# Designing a minibinder against Clostridium RimP

Target, the ribosome maturation factor RimP from Clostridium: MRNNGLIEKLNKLALPIVEGSGFELYYLEYVKEAGENIFRVYIDSDKGITLDNCVKVSKAISDVLDVEDPISEEYNLEVSSPGVFRILYTEEHLSRYIDSPVLVNLNALINGKKKYEGVLKSFDQENLVLSIENNEVILPRSKVSAVSLNPSL

Starting binder, 71 residues: MPFTEAEIREFLRHPIRLRFDDDTGGFYVTFAGREYPVAADGSLVDPYLALLIELLPDNVQFSRRRRRRAR

Structure prediction before any mutation:
Amino acid sequence: MRNNGLIEKLNKLALPIVEGSGFELYYLEYVKEAGENIFRVYIDSDKGITLDNCVKVSKAISDVLDVEDPISEEYNLEVSSPGVFRILYTEEHLSRYIDSPVLVNLNALINGKKKYEGVLKSFDQENLVLSIENNEVILPRSKVSAVSLNPSL
Amino acid sequence: MPFTEAEIREFLRHPIRLRFDDDTGGFYVTFAGREYPVAADGSLVDPYLALLIELLPDNVQFSRRRRRRAR
């Protein structure tokens, strides 16, 4: 079930806290995993994110949540770095990582595959374009479940 | 013992998660399916995990249970 009103409210609450702490609000979500409700907030920085950063941001968010109380059920508050294999959730993320190696997960088979690895070259509202071994591969966005970075270590 | 590139890549797929245990009032760390105690002063007891955290920046998460507000 979609929680667009709740997500909008959570974004409005979290954004000034995360930015005021010196970090970018990369993404947030409210999901149910393994029977637990989770409010997950991804924060980012050009310097990287330490565990202490996550603890301090969590405390600041928690203080506001104590006052605003926007979620009526029990949940875990998680503050996380997005990681080197981060999901590209938004068009801003996709734009940021043009020419980066990505993994594309599909919700349906295309040419017998549900996963494509390549370099993200471009995108629009309908398609993602990857370069795979110097060949252009066009994937309809309607069949894409997730795009994530896929760097070589 | 050195980590291979494959082991490092697998480690980077799992966040280093600090959790608060409401029952004990203390913290513990989970990483790659294992739990690690945290000392009373907040420091990590396992020195190799402390070093691993420094080697794998940007791979961290803090989680804490929030209870429903009482009326």

The binder's fourth strand paired with the target backbone between Tyr75 and Ser81, beside a target helix carrying Leu51 to Asp66. The binder's first helix rested on target Val84, Phe85 and Leu153. All structures and binding outcomes here were computed, not measured. Each round mutated the best design so far, called the parent sequence.

## Round 1

With R13F/S63F applied, predicted binding was sharply reduced. Binder Arg13, in the first helix, had rested on target Phe85, and binder Ser63, in the fourth strand, had hydrogen-bonded to target Glu78. Phenylalanine cannot supply that bond, but no reliable complex emerged to show which mutation mattered.

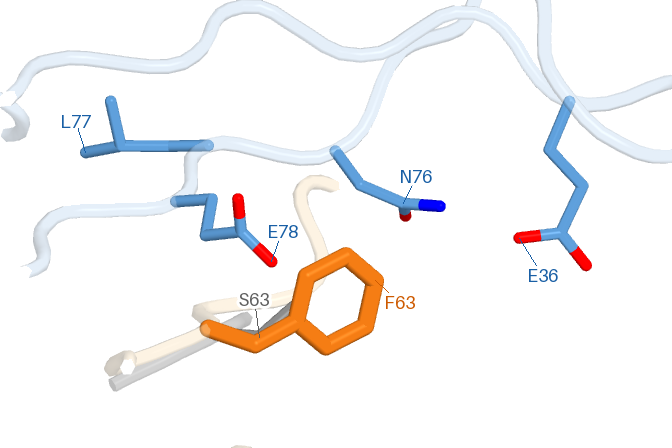
S63F near target Glu36, Asn76, Leu77 and Glu78, with the old side chain gray, the new one orange and target residues blue. The close-ups each come from a single predicted structure, whose polar contacts are dashed; the text counts only contacts that most of the models share.

## Round 2

The predicted effect of Q61R/R66H was stronger binding. In the fourth strand, binder Arg61 replaced glutamine's hydrogen bond to target Glu78 with a salt bridge and bonded to target Ser80, despite approaching the positive target Arg40. Binder Arg17 also paired with that glutamate. Binder His66 traded arginine's salt bridge to target Asp66 for a hydrogen bond and lost target Leu77. The added charge pairing may explain the gain, and both mutations were kept.

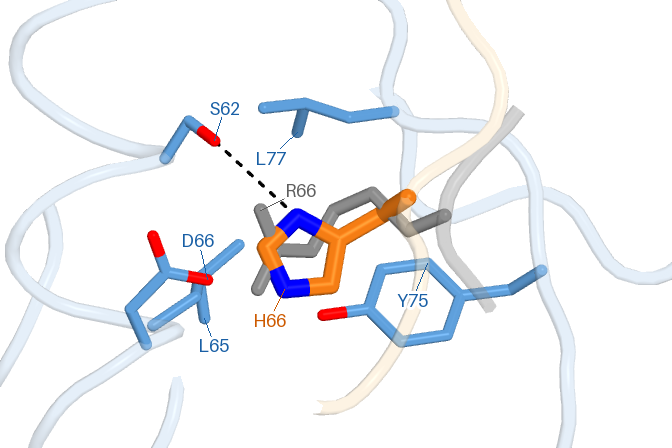
R66H with target Ser62, Leu65, Asp66, Tyr75 and Leu77.

## Round 3

R9K/F62L received a predicted verdict of a large loss. Binder Arg9 had lain against target Phe85 and Leu153, hydrogen-bonding to Asn150 and the Pro151 backbone. Lysine, lacking the broad guanidinium group, held no lasting contact. Binder Leu62 still met target Cys54, Val55 and Ser58, making position 9 the more visible casualty.

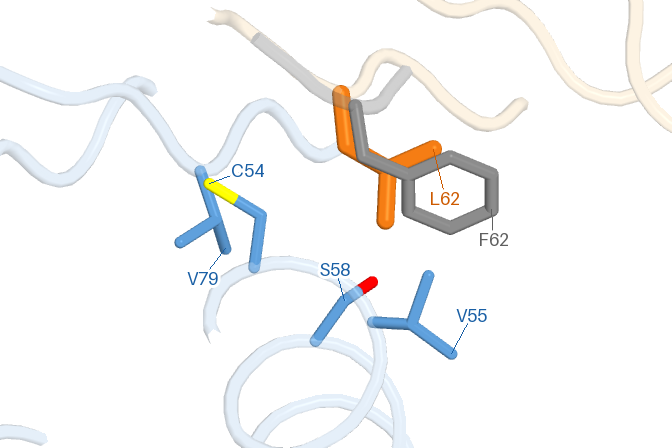
F62L with target Cys54, Val55, Ser58 and Val79.

## Round 4

The R13I/V60F pair compromised predicted affinity. Binder residue 13 only grazed target Phe85 before and after. At the start of the fourth strand, binder Phe60 kept valine's contacts with target Ile49, Thr50 and Leu51, so its bulk won no new partner. Binder Arg9, meanwhile, lost its hydrogen bonds and its contact with target Phe85.

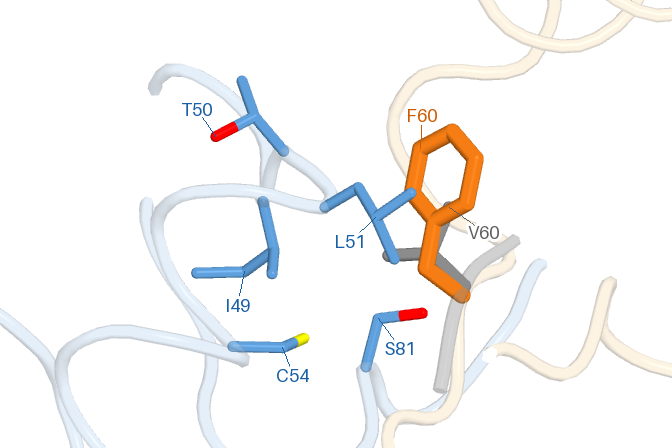
V60F with target Ile49, Thr50, Leu51, Cys54 and Ser81.

## Round 5

In terms of predicted binding, R61Y/R68Y made the binder far inferior to the parent sequence. Binder Arg61 had paired with target Glu78, and binder Arg68, in the tail, with target Asp69. No dependable pose was found, although removing two positive charges beside acidic partners is a plausible cause.

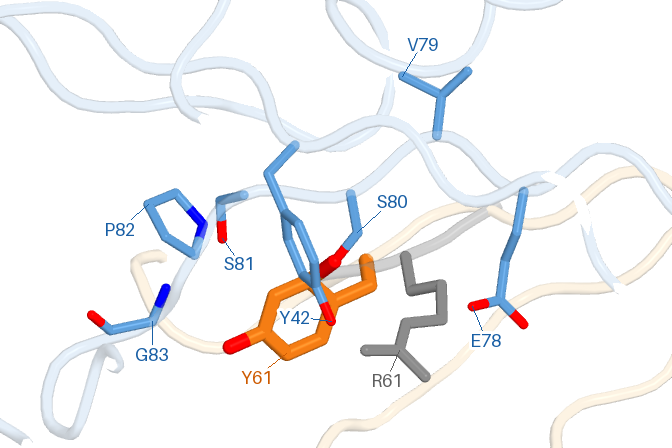
R61Y with target Tyr42, Glu78, Val79, Ser80, Ser81, Pro82 and Gly83.

## Round 6

With V60I/F62Y applied, modelled binding was reduced. Binder Ile60 retained target Leu51 but lost Ile49 and Thr50. Binder Tyr62 kept phenylalanine's partners and added target Leu51. Backbone pairing survived, so the cost may have come from fitting larger side chains, one with a polar hydroxyl, against a largely nonpolar surface.

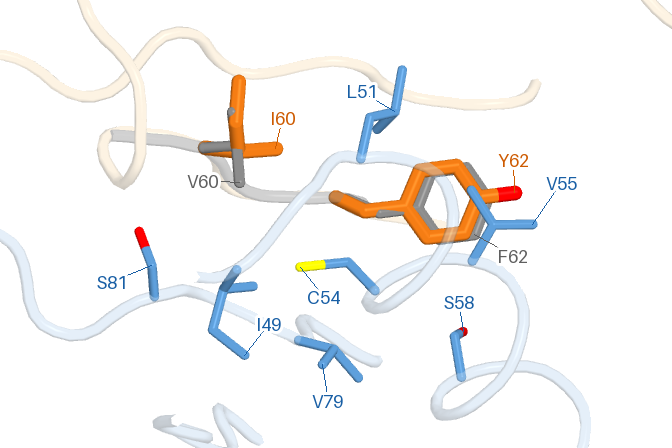
V60I/F62Y with target Ile49, Leu51, Cys54, Val55, Ser58, Val79 and Ser81.

## Round 7

The computed effect of R13S/F62K was much weaker binding. Binder Arg13 had made little contact, whereas binder Phe62 had covered target Cys54, Val55 and Ser58. Placing a charge there would probably be costly, but the complex was too uncertain to confirm this.

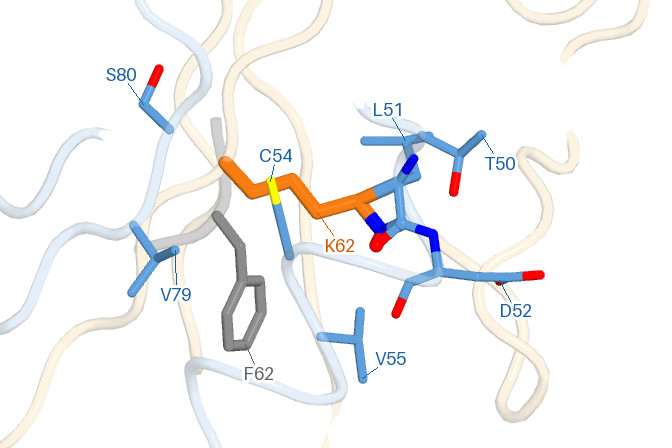
F62K with target Thr50, Leu51, Asp52, Cys54, Val55, Val79 and Ser80.

## Round 8

For D58N/H66K, the predicted verdict was a gain. Binder Asp58, in the loop before the fourth strand, had bridged to target Arg86 but sat near the like-charged target Asp44. Asparagine shed both interactions and only brushed target Ser81. Nearby, binder Pro57 gained contact with target Val84, and binder Asn59 a bond to target Ser80. Binder Lys66 restored the salt bridge to target Asp66 while losing Leu65. Either mutation could have helped, and both entered the parent sequence.

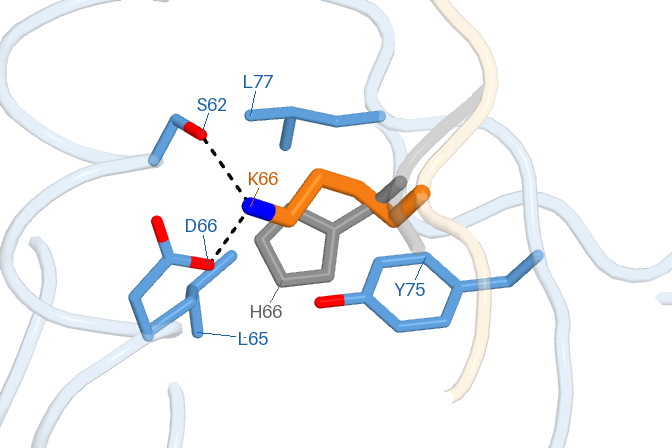
H66K with target Ser62, Leu65, Asp66, Tyr75 and Leu77.

## Round 9

The R61E/R71Y pair severely compromised expected affinity, and no credible complex formed. Binder Arg61 had bridged to target Glu78, and the binder's terminal Arg71 to target Asp69. The mutations removed both positive charges and presumably set one carboxylate against another at position 61.

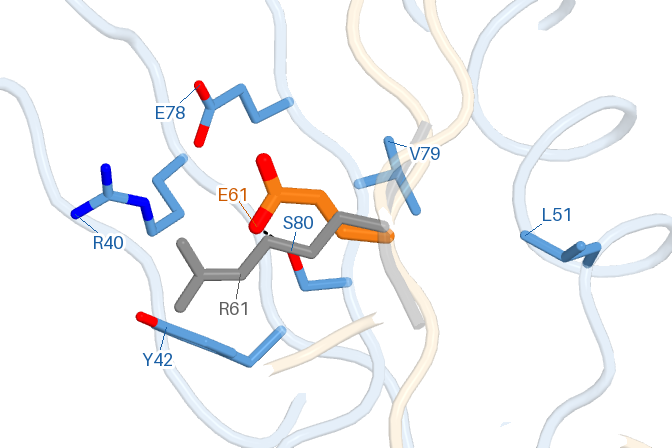
R61E with target Arg40, Tyr42, Leu51, Glu78, Val79 and Ser80.

## Round 10

V60A/R68E left predicted binding far inferior to that of the parent sequence. The smaller binder Ala60 lost target Ile49. Binder Glu68 gave up arginine's contacts with target Ser72 and merely skimmed Glu74, as might be expected of an acid facing an acidic loop. Binder Arg67 took over at target Ser72, but the contacts newly made by binder Pro57, Asn59 and Arg71 in round 8 disappeared.

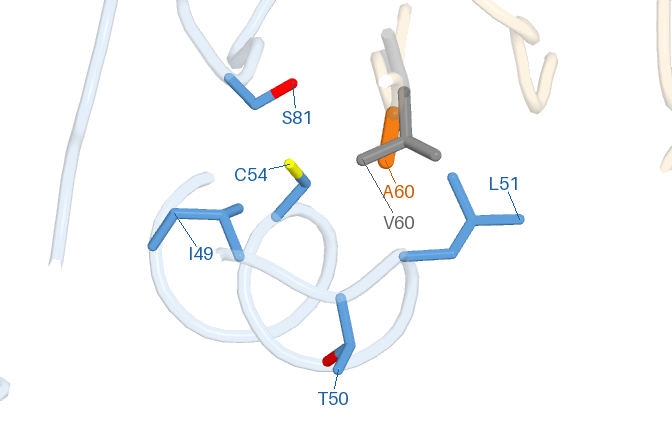
V60A with target Ile49, Thr50, Leu51, Cys54 and Ser81.

## Round 11

With N59D/R61Q applied, predicted binding was greatly reduced. Binder Asp59 exchanged asparagine's bonds to target Ser80 and Ser81 for bonds to the Gly83 and Val84 backbone. Binder Gln61 still hydrogen-bonded to target Glu78, but without a salt bridge or the bond to Ser80. Binder Arg9 also slipped from target Phe85 and Asn150, so the changes reached beyond the mutated positions.

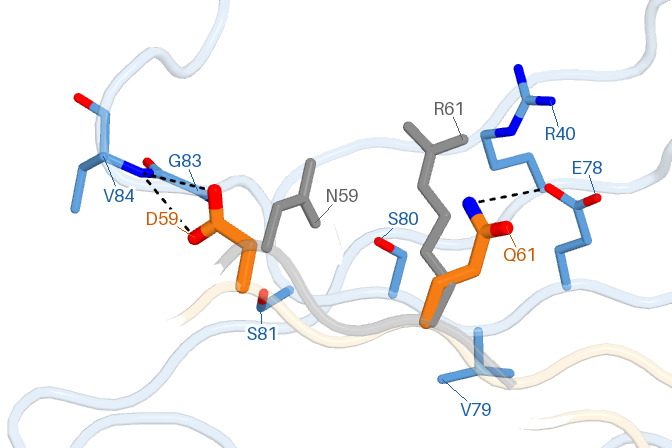
N59D/R61Q with target Arg40, Glu78, Val79, Ser80, Ser81, Gly83 and Val84.

## Round 12

The predicted effect of R61E/R64H was far weaker binding. Binder His64 preserved arginine's only contact, backbone pairing with target Leu77. Binder Glu61, however, faced target Glu78 with like charge, and binder Arg17 lost its bridge to that residue. Together with rounds 5, 9 and 11, this suggested that position 61 benefited from a positive charge.

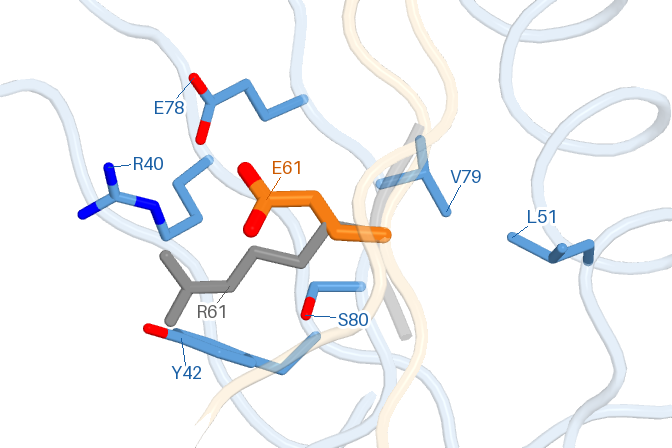
R61E with target Arg40, Tyr42, Leu51, Glu78, Val79 and Ser80.

## Round 13

K66R/R69D earned a predicted verdict of a gain. Binder Arg66 kept lysine's salt bridge to target Asp66, added hydrogen bonds to target Tyr75 and the Ser62 backbone, and lay against Leu65 and Leu77. Binder residue 69, in the tail, had no stable contact before or after. Arginine's greater reach was the likelier explanation, though it was not tested alone. Both mutations were carried forward.

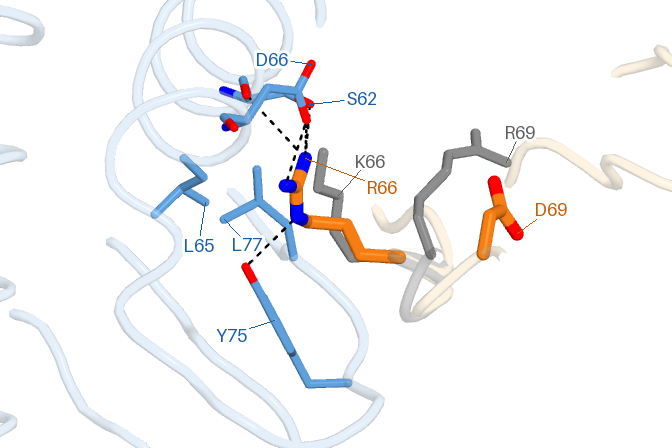
K66R with target Ser62, Leu65, Asp66, Tyr75 and Leu77.

## Round 14

The T30V/R66K pair greatly compromised modelled affinity. Binder residue 30, in the second strand, made no persistent target contact in either form. Binder Lys66 kept the salt bridge but surrendered arginine's extra bonds and its packing against target Leu65 and Leu77. In the first helix, binder Glu5 left target Leu153, and binder Arg9 left target Phe85 and Asn150.

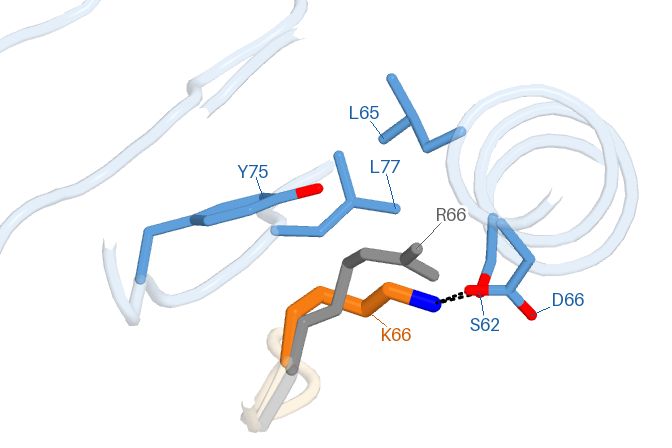
R66K with target Ser62, Leu65, Asp66, Tyr75 and Leu77.

## Round 15

In terms of computed binding, I16L/R66K made the binder much inferior to the parent sequence. Binder residue 16, in the first strand, remained marginal to target Leu51. Binder Lys66 again covered less of the target than arginine, and the same first-helix contacts vanished. A new bond from binder Arg64 to target Ser58 apparently did not compensate.

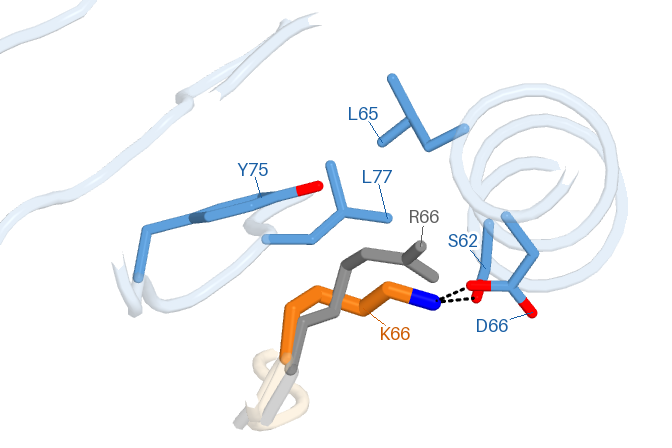
R66K with target Ser62, Leu65, Asp66, Tyr75 and Leu77.

## Round 16

With N59D/R68K applied, expected binding was much reduced. Binder Lys68 retained the salt bridge to target Asp69 but lost the bond to the target Ser72 backbone. As in round 11, binder Asp59 abandoned target Ser80 and Ser81, and binder Arg9 lost target Phe85 and Asn150. The repetition cast suspicion on aspartate at 59, which lacks asparagine's hydrogen-bond donor.

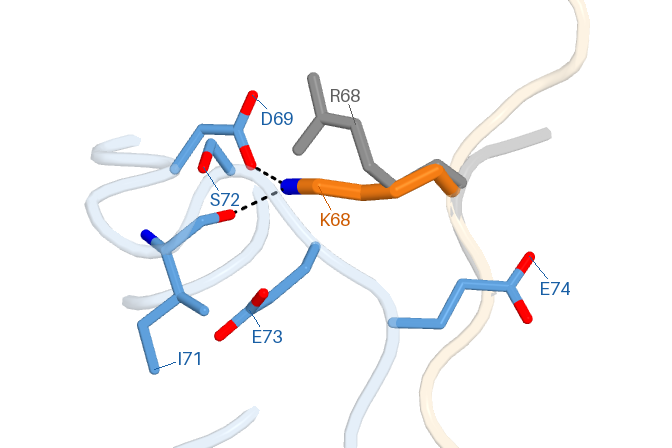
R68K with target Asp69, Ile71, Ser72, Glu73 and Glu74.

## Round 17

The modelled effect of S43T/R66K was weaker binding. Binder loop residue 43 had no regular target partner either way, while binder Lys66 lost the same contacts as before. This time binder Arg9 held its place, perhaps explaining a milder decline than in rounds 14 and 15.

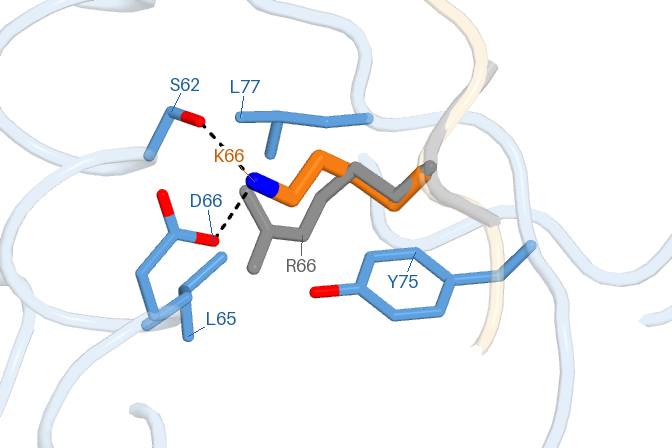
R66K with target Ser62, Leu65, Asp66, Tyr75 and Leu77.

## Round 18

For P57A/R64V, the predicted verdict was a large loss. Binder Pro57 had touched target Val84, and binder Arg64 had paired with target Leu77 through its backbone. Losing proline may have loosened the loop, but without a trustworthy pose the cause remained open.

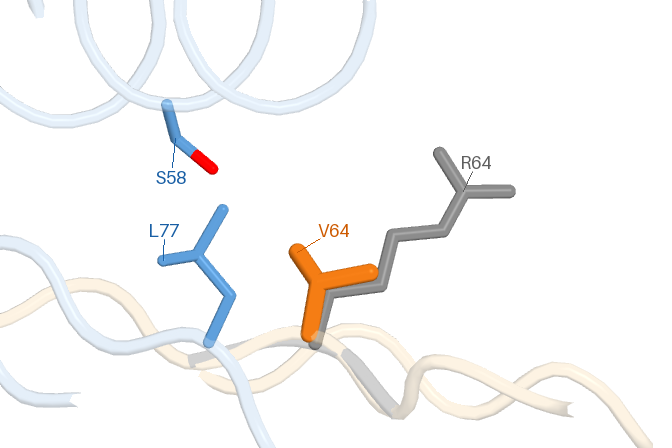
R64V with target Ser58 and Leu77.

## The resulting design

The best design came from round 13: MPFTEAEIREFLRHPIRLRFDDDTGGFYVTFAGREYPVAADGSLVDPYLALLIELLPNNVRFSRRRRRDAR

It differed from the start by D58N/Q61R/R69D, with position 66 back at arginine. Its modelled interface was confident, and its predicted binding was far better than the starting binder's.

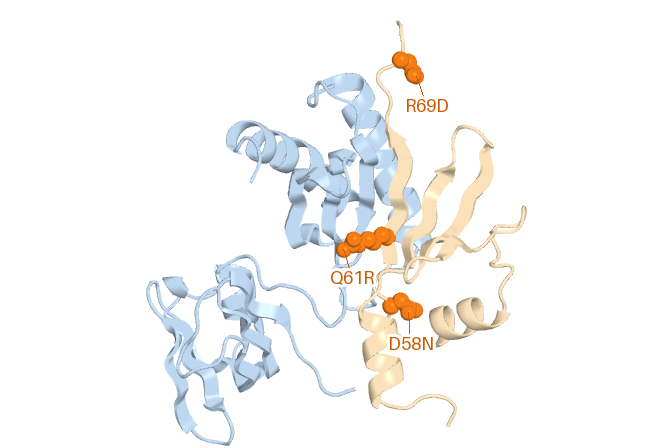
The whole final complex, with the target pale blue, the binder pale orange and side chains that differ from the start as orange spheres.

## What this target wants

The predictions favor a binder strand, residues 60 to 66, paired with the target backbone from Tyr75 to Ser81. On its nonpolar side, they favor binder Val60 against target Ile49 to Leu51, and binder Phe62 against target Cys54, Val55 and Ser58.

They also favor arginines facing the target's acids: binder Arg61 at target Glu78, binder Arg66 at target Asp66, and binder Arg68 at target Asp69. Binder Asn59 supplies hydrogen bonds to target Ser80 and Ser81, while binder Arg9 holds a second patch around target Phe85, Asn150 and Leu153.

Since mutations always came in pairs, individual preferences remain inferences. On that basis, the predictions argue against acids at binder positions 59, 61 and 68, resizing 60 or 62, charging 62, and treating lysine as equivalent to arginine at 9 or 66.